# Mutations in a minibinder against a MIP18 family-like protein

The target is a bacterial MIP18 family-like domain-containing protein.

Target sequence: MSDANTPMEGTPLIQPSTTDHPLYDNVVEACRSVYDPEIPVNIQDLGLIYTIKINDENEVKVLMSLTAPGCPVAGEMPGWVADAIEPLAGVKTVDVELVWEPQWGMDMMSDEARLELGFM

Starting binder sequence: SNDDEDLLLLMELFNSMRYGEYFSDDAERLIEEYARRLVDVDDDDEANRIIYELAREFVRRFGKKYYLTEDSFALFLRYRFMRFRELRRAR

Here is the predicted structure of the unmutated complex.
Amino acid sequence: MSDANTPMEGTPLIQPSTTDHPLYDNVVEACRSVYDPEIPVNIQDLGLIYTIKINDENEVKVLMSLTAPGCPVAGEMPGWVADAIEPLAGVKTVDVELVWEPQWGMDMMSDEARLELGFM
Amino acid sequence: SNDDEDLLLLMELFNSMRYGEYFSDDAERLIEEYARRLVDVDDDDEANRIIYELAREFVRRFGKKYYLTEDSFALFLRYRFMRFRELRRAR
């Protein structure tokens, strides 16, 4: 919807999510329970979850990033994400991987998160 | 006196340790310069403009040292400025 605010880029680096899988919405909601330790906004609304892939065996792969790359303490969030997804009914395995491209930016936040933080 | 207390609170929030790091004296002086401009601002658009000016200048000078980008530092500053306003209202 906000095409004017989306930069014109070459080939996108973000892989598509398996949005039609029956577990997809449950996995997204589990990610909403995980919060950034510095900003009280869930990591889904911050735009830190780049890709959720779920195969026919119900094995979940999550690609995510961080707002502050290179900080070792911030790297614990993949474990928190895995812990939130693993107990969901039907989920067989969870693998959460940090990726550094594309670099996280403010334009990845949901409109609701931007409004809540005073971006209007 | 309240203005001094407000500035000290804002400085504390902007300079709080993240993952065990301390900002250098030069980095803190840059933050103080902008905090003095921000402390009495009520308009969100004006506050956001000043916050982005700080984030840009800070990252240009110190971004590699502290592992920051303009957007990551602006996000940090905006949240801390929101906390500042909440705490000031509670006093």

All structures and binding effects reported here are predictions, not measurements.

## Glutamate in place of Arg78

Arg78, in the binder's fourth helix, packs against target Phe119. With the starting design as the running best, the predicted binding outcome for glutamate is a loss. No reliable binding mode emerges, perhaps because a shorter, acidic side chain cannot cover the aromatic ring as arginine does.

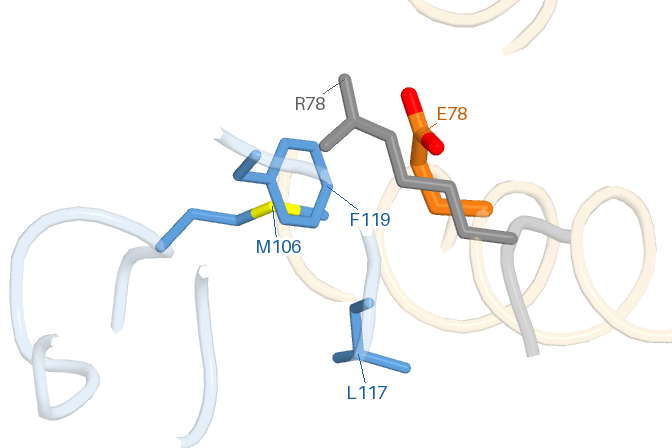
Glutamate in place of Arg78 near target Met106, Leu117 and Phe119, with the old side chain gray, the new one orange and the target blue. The close-ups each come from a single predicted structure, whose polar contacts are dashed; the text follows the consensus of the predictions, so the two can differ.

## Valine in place of Tyr79

Binder Tyr79, also in helix 4, touches target Glu38, Ile39 and Pro40. The valine variant is predicted to bind more strongly and becomes the running best. Valine retains the Ile39 and Pro40 contacts, suggesting that a compact hydrophobic group suits this loop.

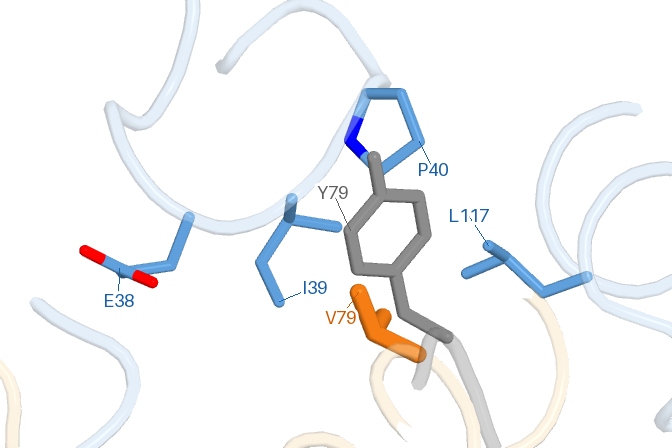
Valine in place of Tyr79 beside target Glu38, Ile39 and Pro40.

## Aspartate in place of Arg29

Arg29, in binder helix 2, has no consistent target contact. Aspartate is expected to leave the binder about equally potent and is not retained. It too stays clear of the target, which probably explains why the charge reversal matters little.

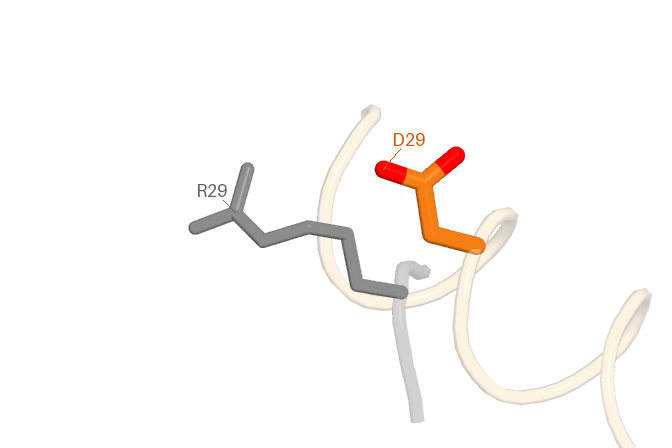
Aspartate in place of Arg29, with no target residue close enough to show.

## Aspartate in place of Thr69

The binder's loop residue Thr69 rests on target Pro69. Here aspartate sharply lowers predicted binding. The complex has no dependable arrangement, possibly because a charge is costly to bury against proline.

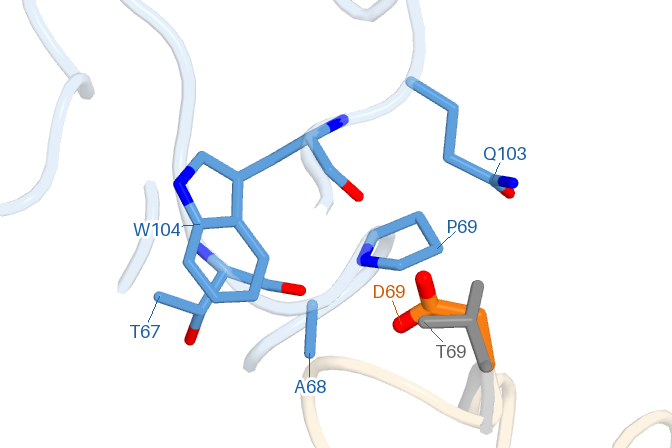
Aspartate in place of Thr69, overlaid on the earlier pose near target Ala68, Pro69 and Gln103.

## Serine in place of Asp71

Asp71, in binder helix 4, packs against target Gly105 and Met106 and hydrogen-bonds to the Met106 backbone. With serine, the model shows a loss in affinity relative to the running best. Serine still touches Met106, as binder Tyr52 now does, but the missing hydrogen bond and Gly105 contact likely outweigh this.

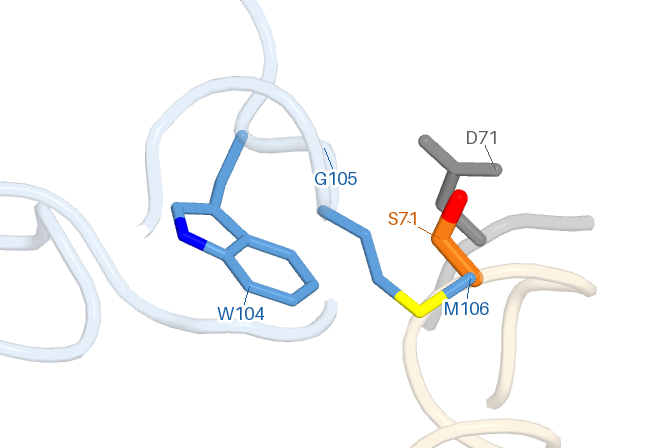
Serine in place of Asp71 beside target Trp104, Gly105 and Met106.

## Glutamate in place of Asp71

This mutation lengthens the binder's acidic side chain at target Gly105 and Met106. The computed outcome against the running best is a loss. Glutamate keeps the backbone hydrogen bond but not the packing, and binder Asn48 loses its bond to target Gly118. Aspartate's length therefore seems to matter alongside its charge.

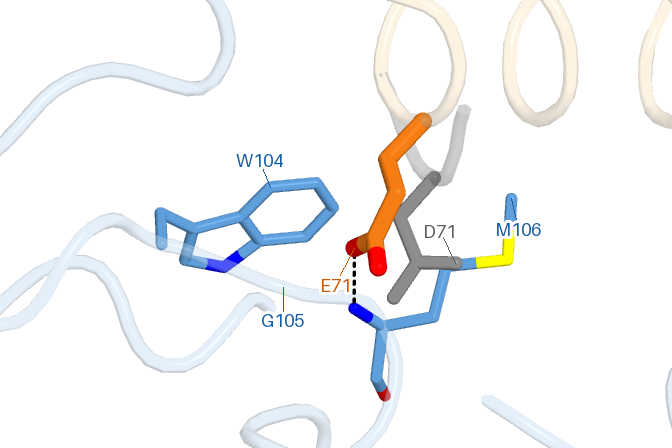
Glutamate in place of Asp71 beside target Trp104, Gly105 and Met106.

## Tyrosine in place of Leu75 and lysine in place of Arg78

In binder helix 4, Leu75 touches target Ile39 and Trp104, while Arg78 hydrogen-bonds to the target's Leu117 backbone and lies against Gly118 and Phe119. This variant is predicted to bind far less strongly than the running best. Its placement is uncertain. Tyrosine may crowd the hydrophobic patch, or lysine may poorly replace arginine's flat, hydrogen-bonding tip.

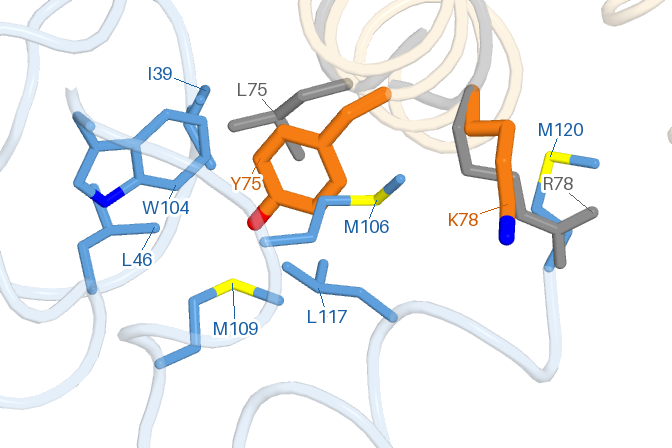
Tyrosine in place of Leu75 and lysine in place of Arg78 near target Ile39, Trp104 and Leu117.

## Isoleucine in place of Leu75 and valine in place of Arg80

Binder Leu75 meets target Ile39 and Trp104, and Arg80, on the same helix, forms a salt bridge with target Glu38. The pair is expected to make the binder less potent. Isoleucine additionally reaches target Met106, Met109 and Phe119, but binder Val79 loses Ile39. Val80 makes no lasting contact, and binder Arg18 takes up the Glu38 bridge. Branched isoleucine may disturb neighboring packing, although the mutations' effects cannot be separated.

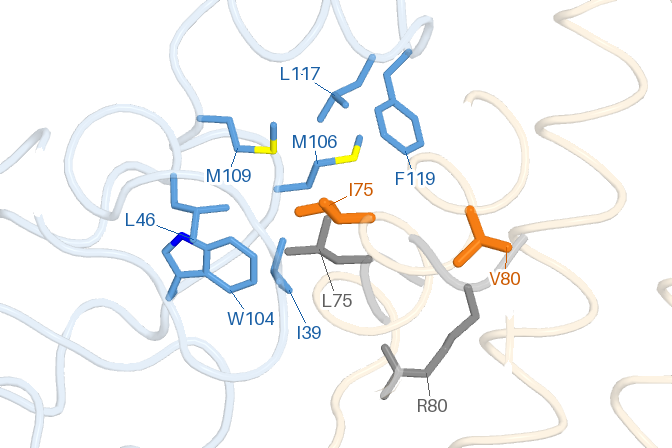
Isoleucine in place of Leu75 and valine in place of Arg80, with target Ile39, Trp104 and Met106.

## Leucine in place of both Asn48 and Asp71

Asn48, in binder helix 3, touches target Phe119 and hydrogen-bonds to the Gly118 backbone; binder Asp71 bonds likewise to Met106. Here the leucines greatly lower predicted binding. No convincing complex forms, plausibly because leucine side chains can supply neither hydrogen bond.

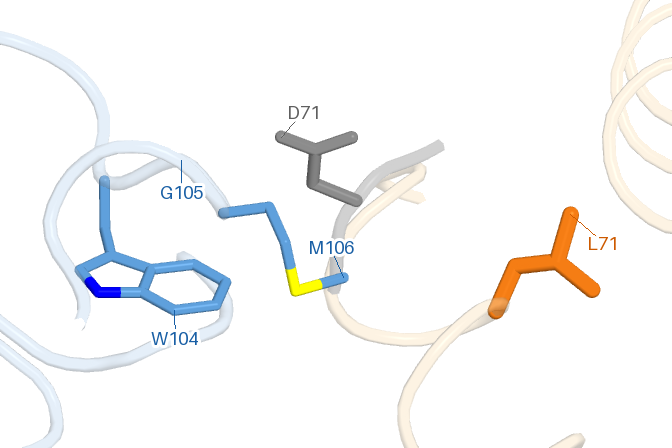
Leucine in place of Asp71, overlaid on the earlier pose at target Trp104, Gly105 and Met106.

## Lysine in place of Tyr67 and tryptophan in place of Arg80

The binder's loop residue Tyr67 packs against target Gly70, and Arg80 pairs with target Glu38. After these mutations, the binder shows a predicted gain in affinity, making this the running best. Lys67 forms a backbone-to-backbone hydrogen bond with Gly70. Trp80 has no stable target contact, while binder Arg18 bridges to Glu38 and touches target Pro72. Either loop adjustment could contribute, and neither mutation is tested alone.

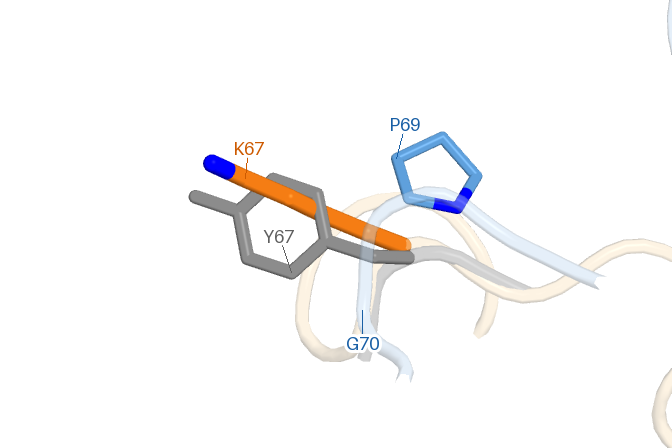
Lysine in place of Tyr67 beside target Pro69 and Gly70.

## Phenylalanine in place of Tyr52 and valine in place of Tyr66

In binder helix 3, Tyr52 lies against target Phe119 and Tyr66 only grazes target Gly70. The predicted binding outcome is a wash, and the running best stands. Phe52 adds target Met106, Val66 remains marginal, and binder Tyr22 reaches target Pro72. The added contacts do not explain the unchanged result.

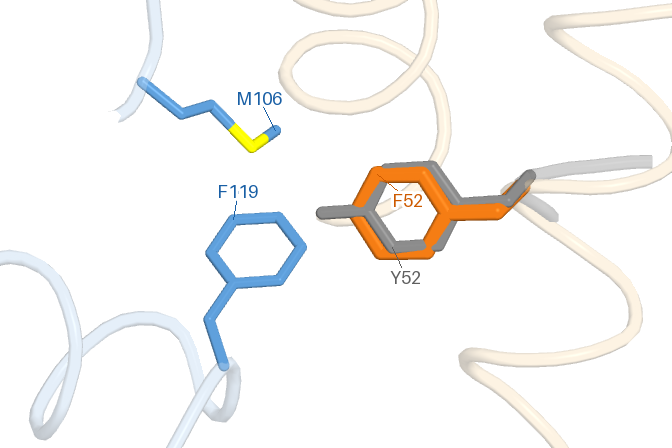
Phenylalanine in place of Tyr52 beside target Met106 and Phe119.

## Valine in place of Leu75

Binder Leu75 sits against target Ile39 and Trp104. The valine variant appears in the model to bind far less strongly than the running best. Valine touches target Ile39, Met106 and Phe119 but not Trp104, and binder Arg18 loses its Asp36 salt bridge and its packing on Glu38 and Pro72. Leucine's shape may position the wider interface in a way that neither valine nor isoleucine reproduces.

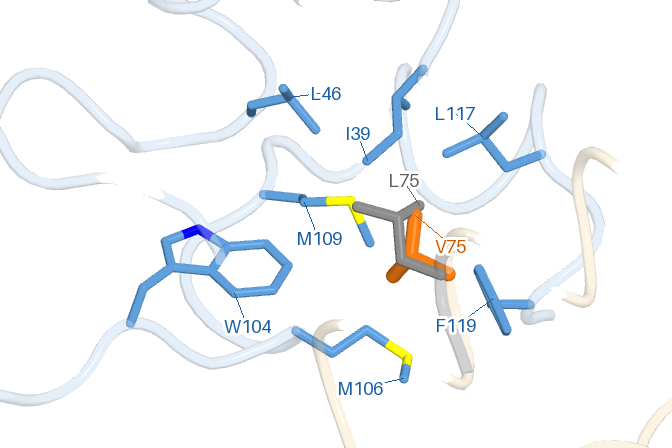
Valine in place of Leu75 among target Ile39, Trp104, Met106 and Phe119.

## Phenylalanine in place of Tyr52 and tyrosine in place of Val79

Binder Tyr52 contacts target Phe119, and Val79 contacts target Ile39 and Pro40. Together the mutations are expected to reduce potency. Phe52 again adds Met106 and Tyr79 extends to target Val41 and Leu117, but binder Arg18 loses Asp36 and Pro72. Given valine's earlier advantage, tyrosine's bulk is the likelier cause.

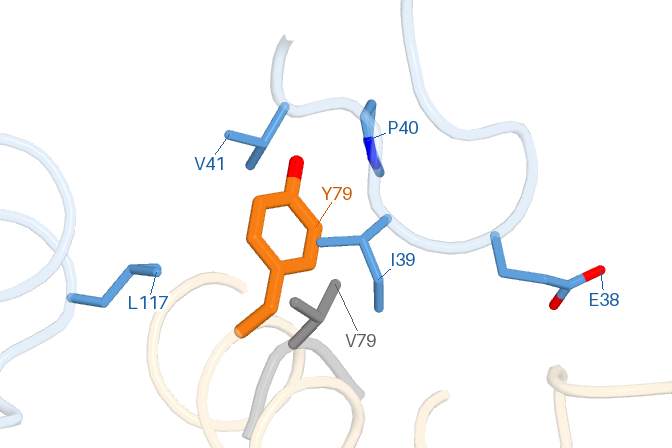
Tyrosine in place of Val79 near target Ile39, Pro40, Val41 and Leu117.

## Glycine in place of Arg18

Arg18, in a binder loop, forms salt bridges with target Asp36 and Glu38, packs against Glu38 and Pro72, and hydrogen-bonds to Glu38 through its backbone. Here glycine lowers computed binding. Only the backbone bond survives, pointing to the value of a positive side chain at this acidic loop.

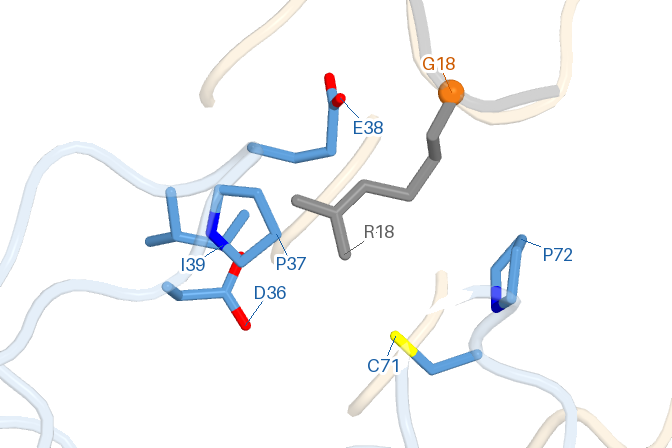
Glycine in place of Arg18 near target Asp36, Glu38 and Pro72.

## Arginine in place of Ser16 and aspartate in place of Asn48

Ser16, in binder helix 1, brushes target Glu38, and Asn48 hydrogen-bonds to the target's Gly118 backbone. The variant shows a large predicted loss in affinity. Neither new residue holds a target contact, binder Tyr52 leaves Phe119 as Leu75 reaches it, and Arg18 leaves Pro72. Aspartate lacks asparagine's hydrogen-bond donor, a plausible cause, though Arg16 may contribute.

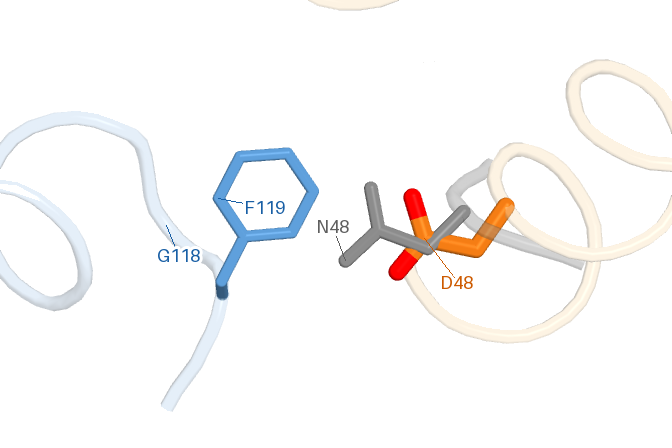
Aspartate in place of Asn48 near target Gly118 and Phe119.

## Phenylalanine in place of Tyr52

Binder Tyr52, which packs against target Phe119, now changes alone. The predicted outcome is a gain, and this variant becomes the running best. Phe52 touches both Met106 and Phe119, a nonpolar surface that probably favors a ring without a hydroxyl. Val66 and Tyr79 apparently masked this benefit in the earlier pairs.

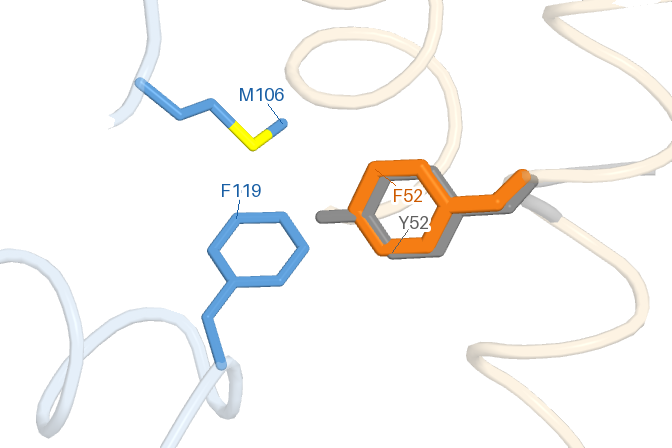
Phenylalanine in place of Tyr52 against target Met106 and Phe119.

## Histidine in place of Arg18

Binder Arg18 engages target Asp36, Glu38 and Pro72. The histidine variant is predicted to bind less strongly than the running best. Histidine makes no persistent contact, and binder Met17 and Arg83 lose their packing and hydrogen bond, respectively, at Glu38, although Tyr19 reaches Glu38 and Pro72. Shorter and mostly neutral, histidine seems unable to replace the salt bridges.

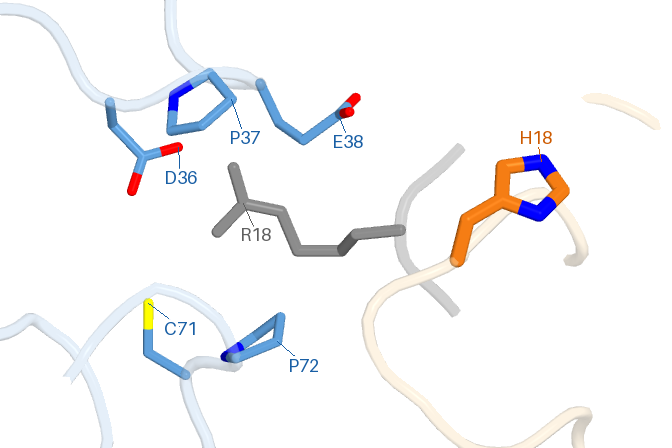
Histidine in place of Arg18 near target Asp36, Glu38 and Pro72.

## Arginine in place of Phe52

Binder Phe52 covers target Met106 and Phe119. Arginine is expected to make the binder much less potent. It keeps only Met106, and binder Arg18 loses its Asp36 bridge, despite new packing by Tyr19 and Phe76. A charged chain probably suits this nonpolar surface less than either aromatic ring.

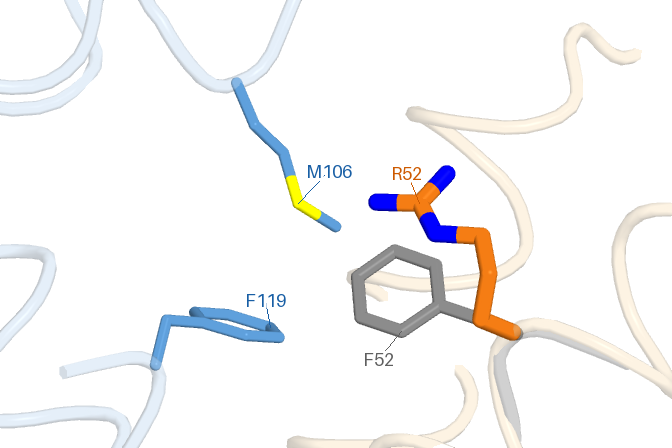
Arginine in place of Phe52 beside target Met106 and Phe119.

## The final design and the target's preferences

The best design carries phenylalanine in place of Tyr52, lysine in place of Tyr67, valine in place of Tyr79 and tryptophan in place of Arg80. It is predicted to bind far better than the starting design, with a confidently modelled interface.

Final binder sequence: SNDDEDLLLLMELFNSMRYGEYFSDDAERLIEEYARRLVDVDDDDEANRIIFELAREFVRRFGKKYKLTEDSFALFLRVWFMRFRELRRAR

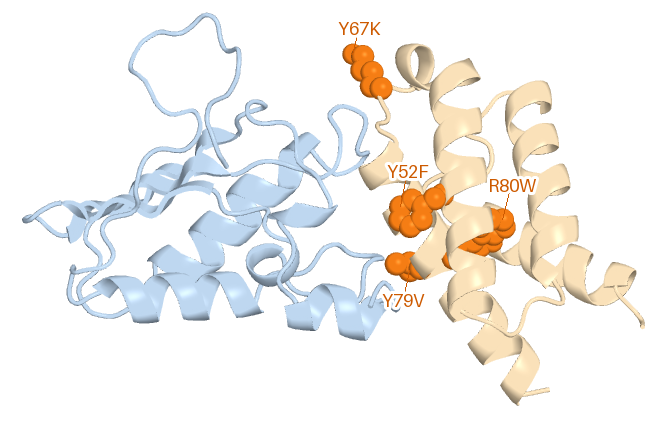
The final complex, with the target pale blue, the binder pale orange and the mutated side chains as orange spheres.

The predictions favor hydrophobic side chains of particular shapes: binder Phe52 on target Met106 and Phe119, Leu75 on Ile39 and Trp104, and compact Val79 on Ile39 and Pro40. Around these, they favor binder Arg18 at the target's acidic Asp36 and Glu38, with Asn48, Asp71 and Arg78 hydrogen-bonding to the backbones of target Gly118, Met106 and Leu117, respectively. Binder Lys67, which bonds to target Gly70 through its backbone, is supported only together with Trp80.

The predictions disfavor acidic residues at binder positions 69 and 78, arginine at 52, valine at 75, tyrosine at 79, and the tested replacements of Arg18 and Asp71. Touching more target residues does not by itself improve predicted binding, particularly when neighboring contacts are lost.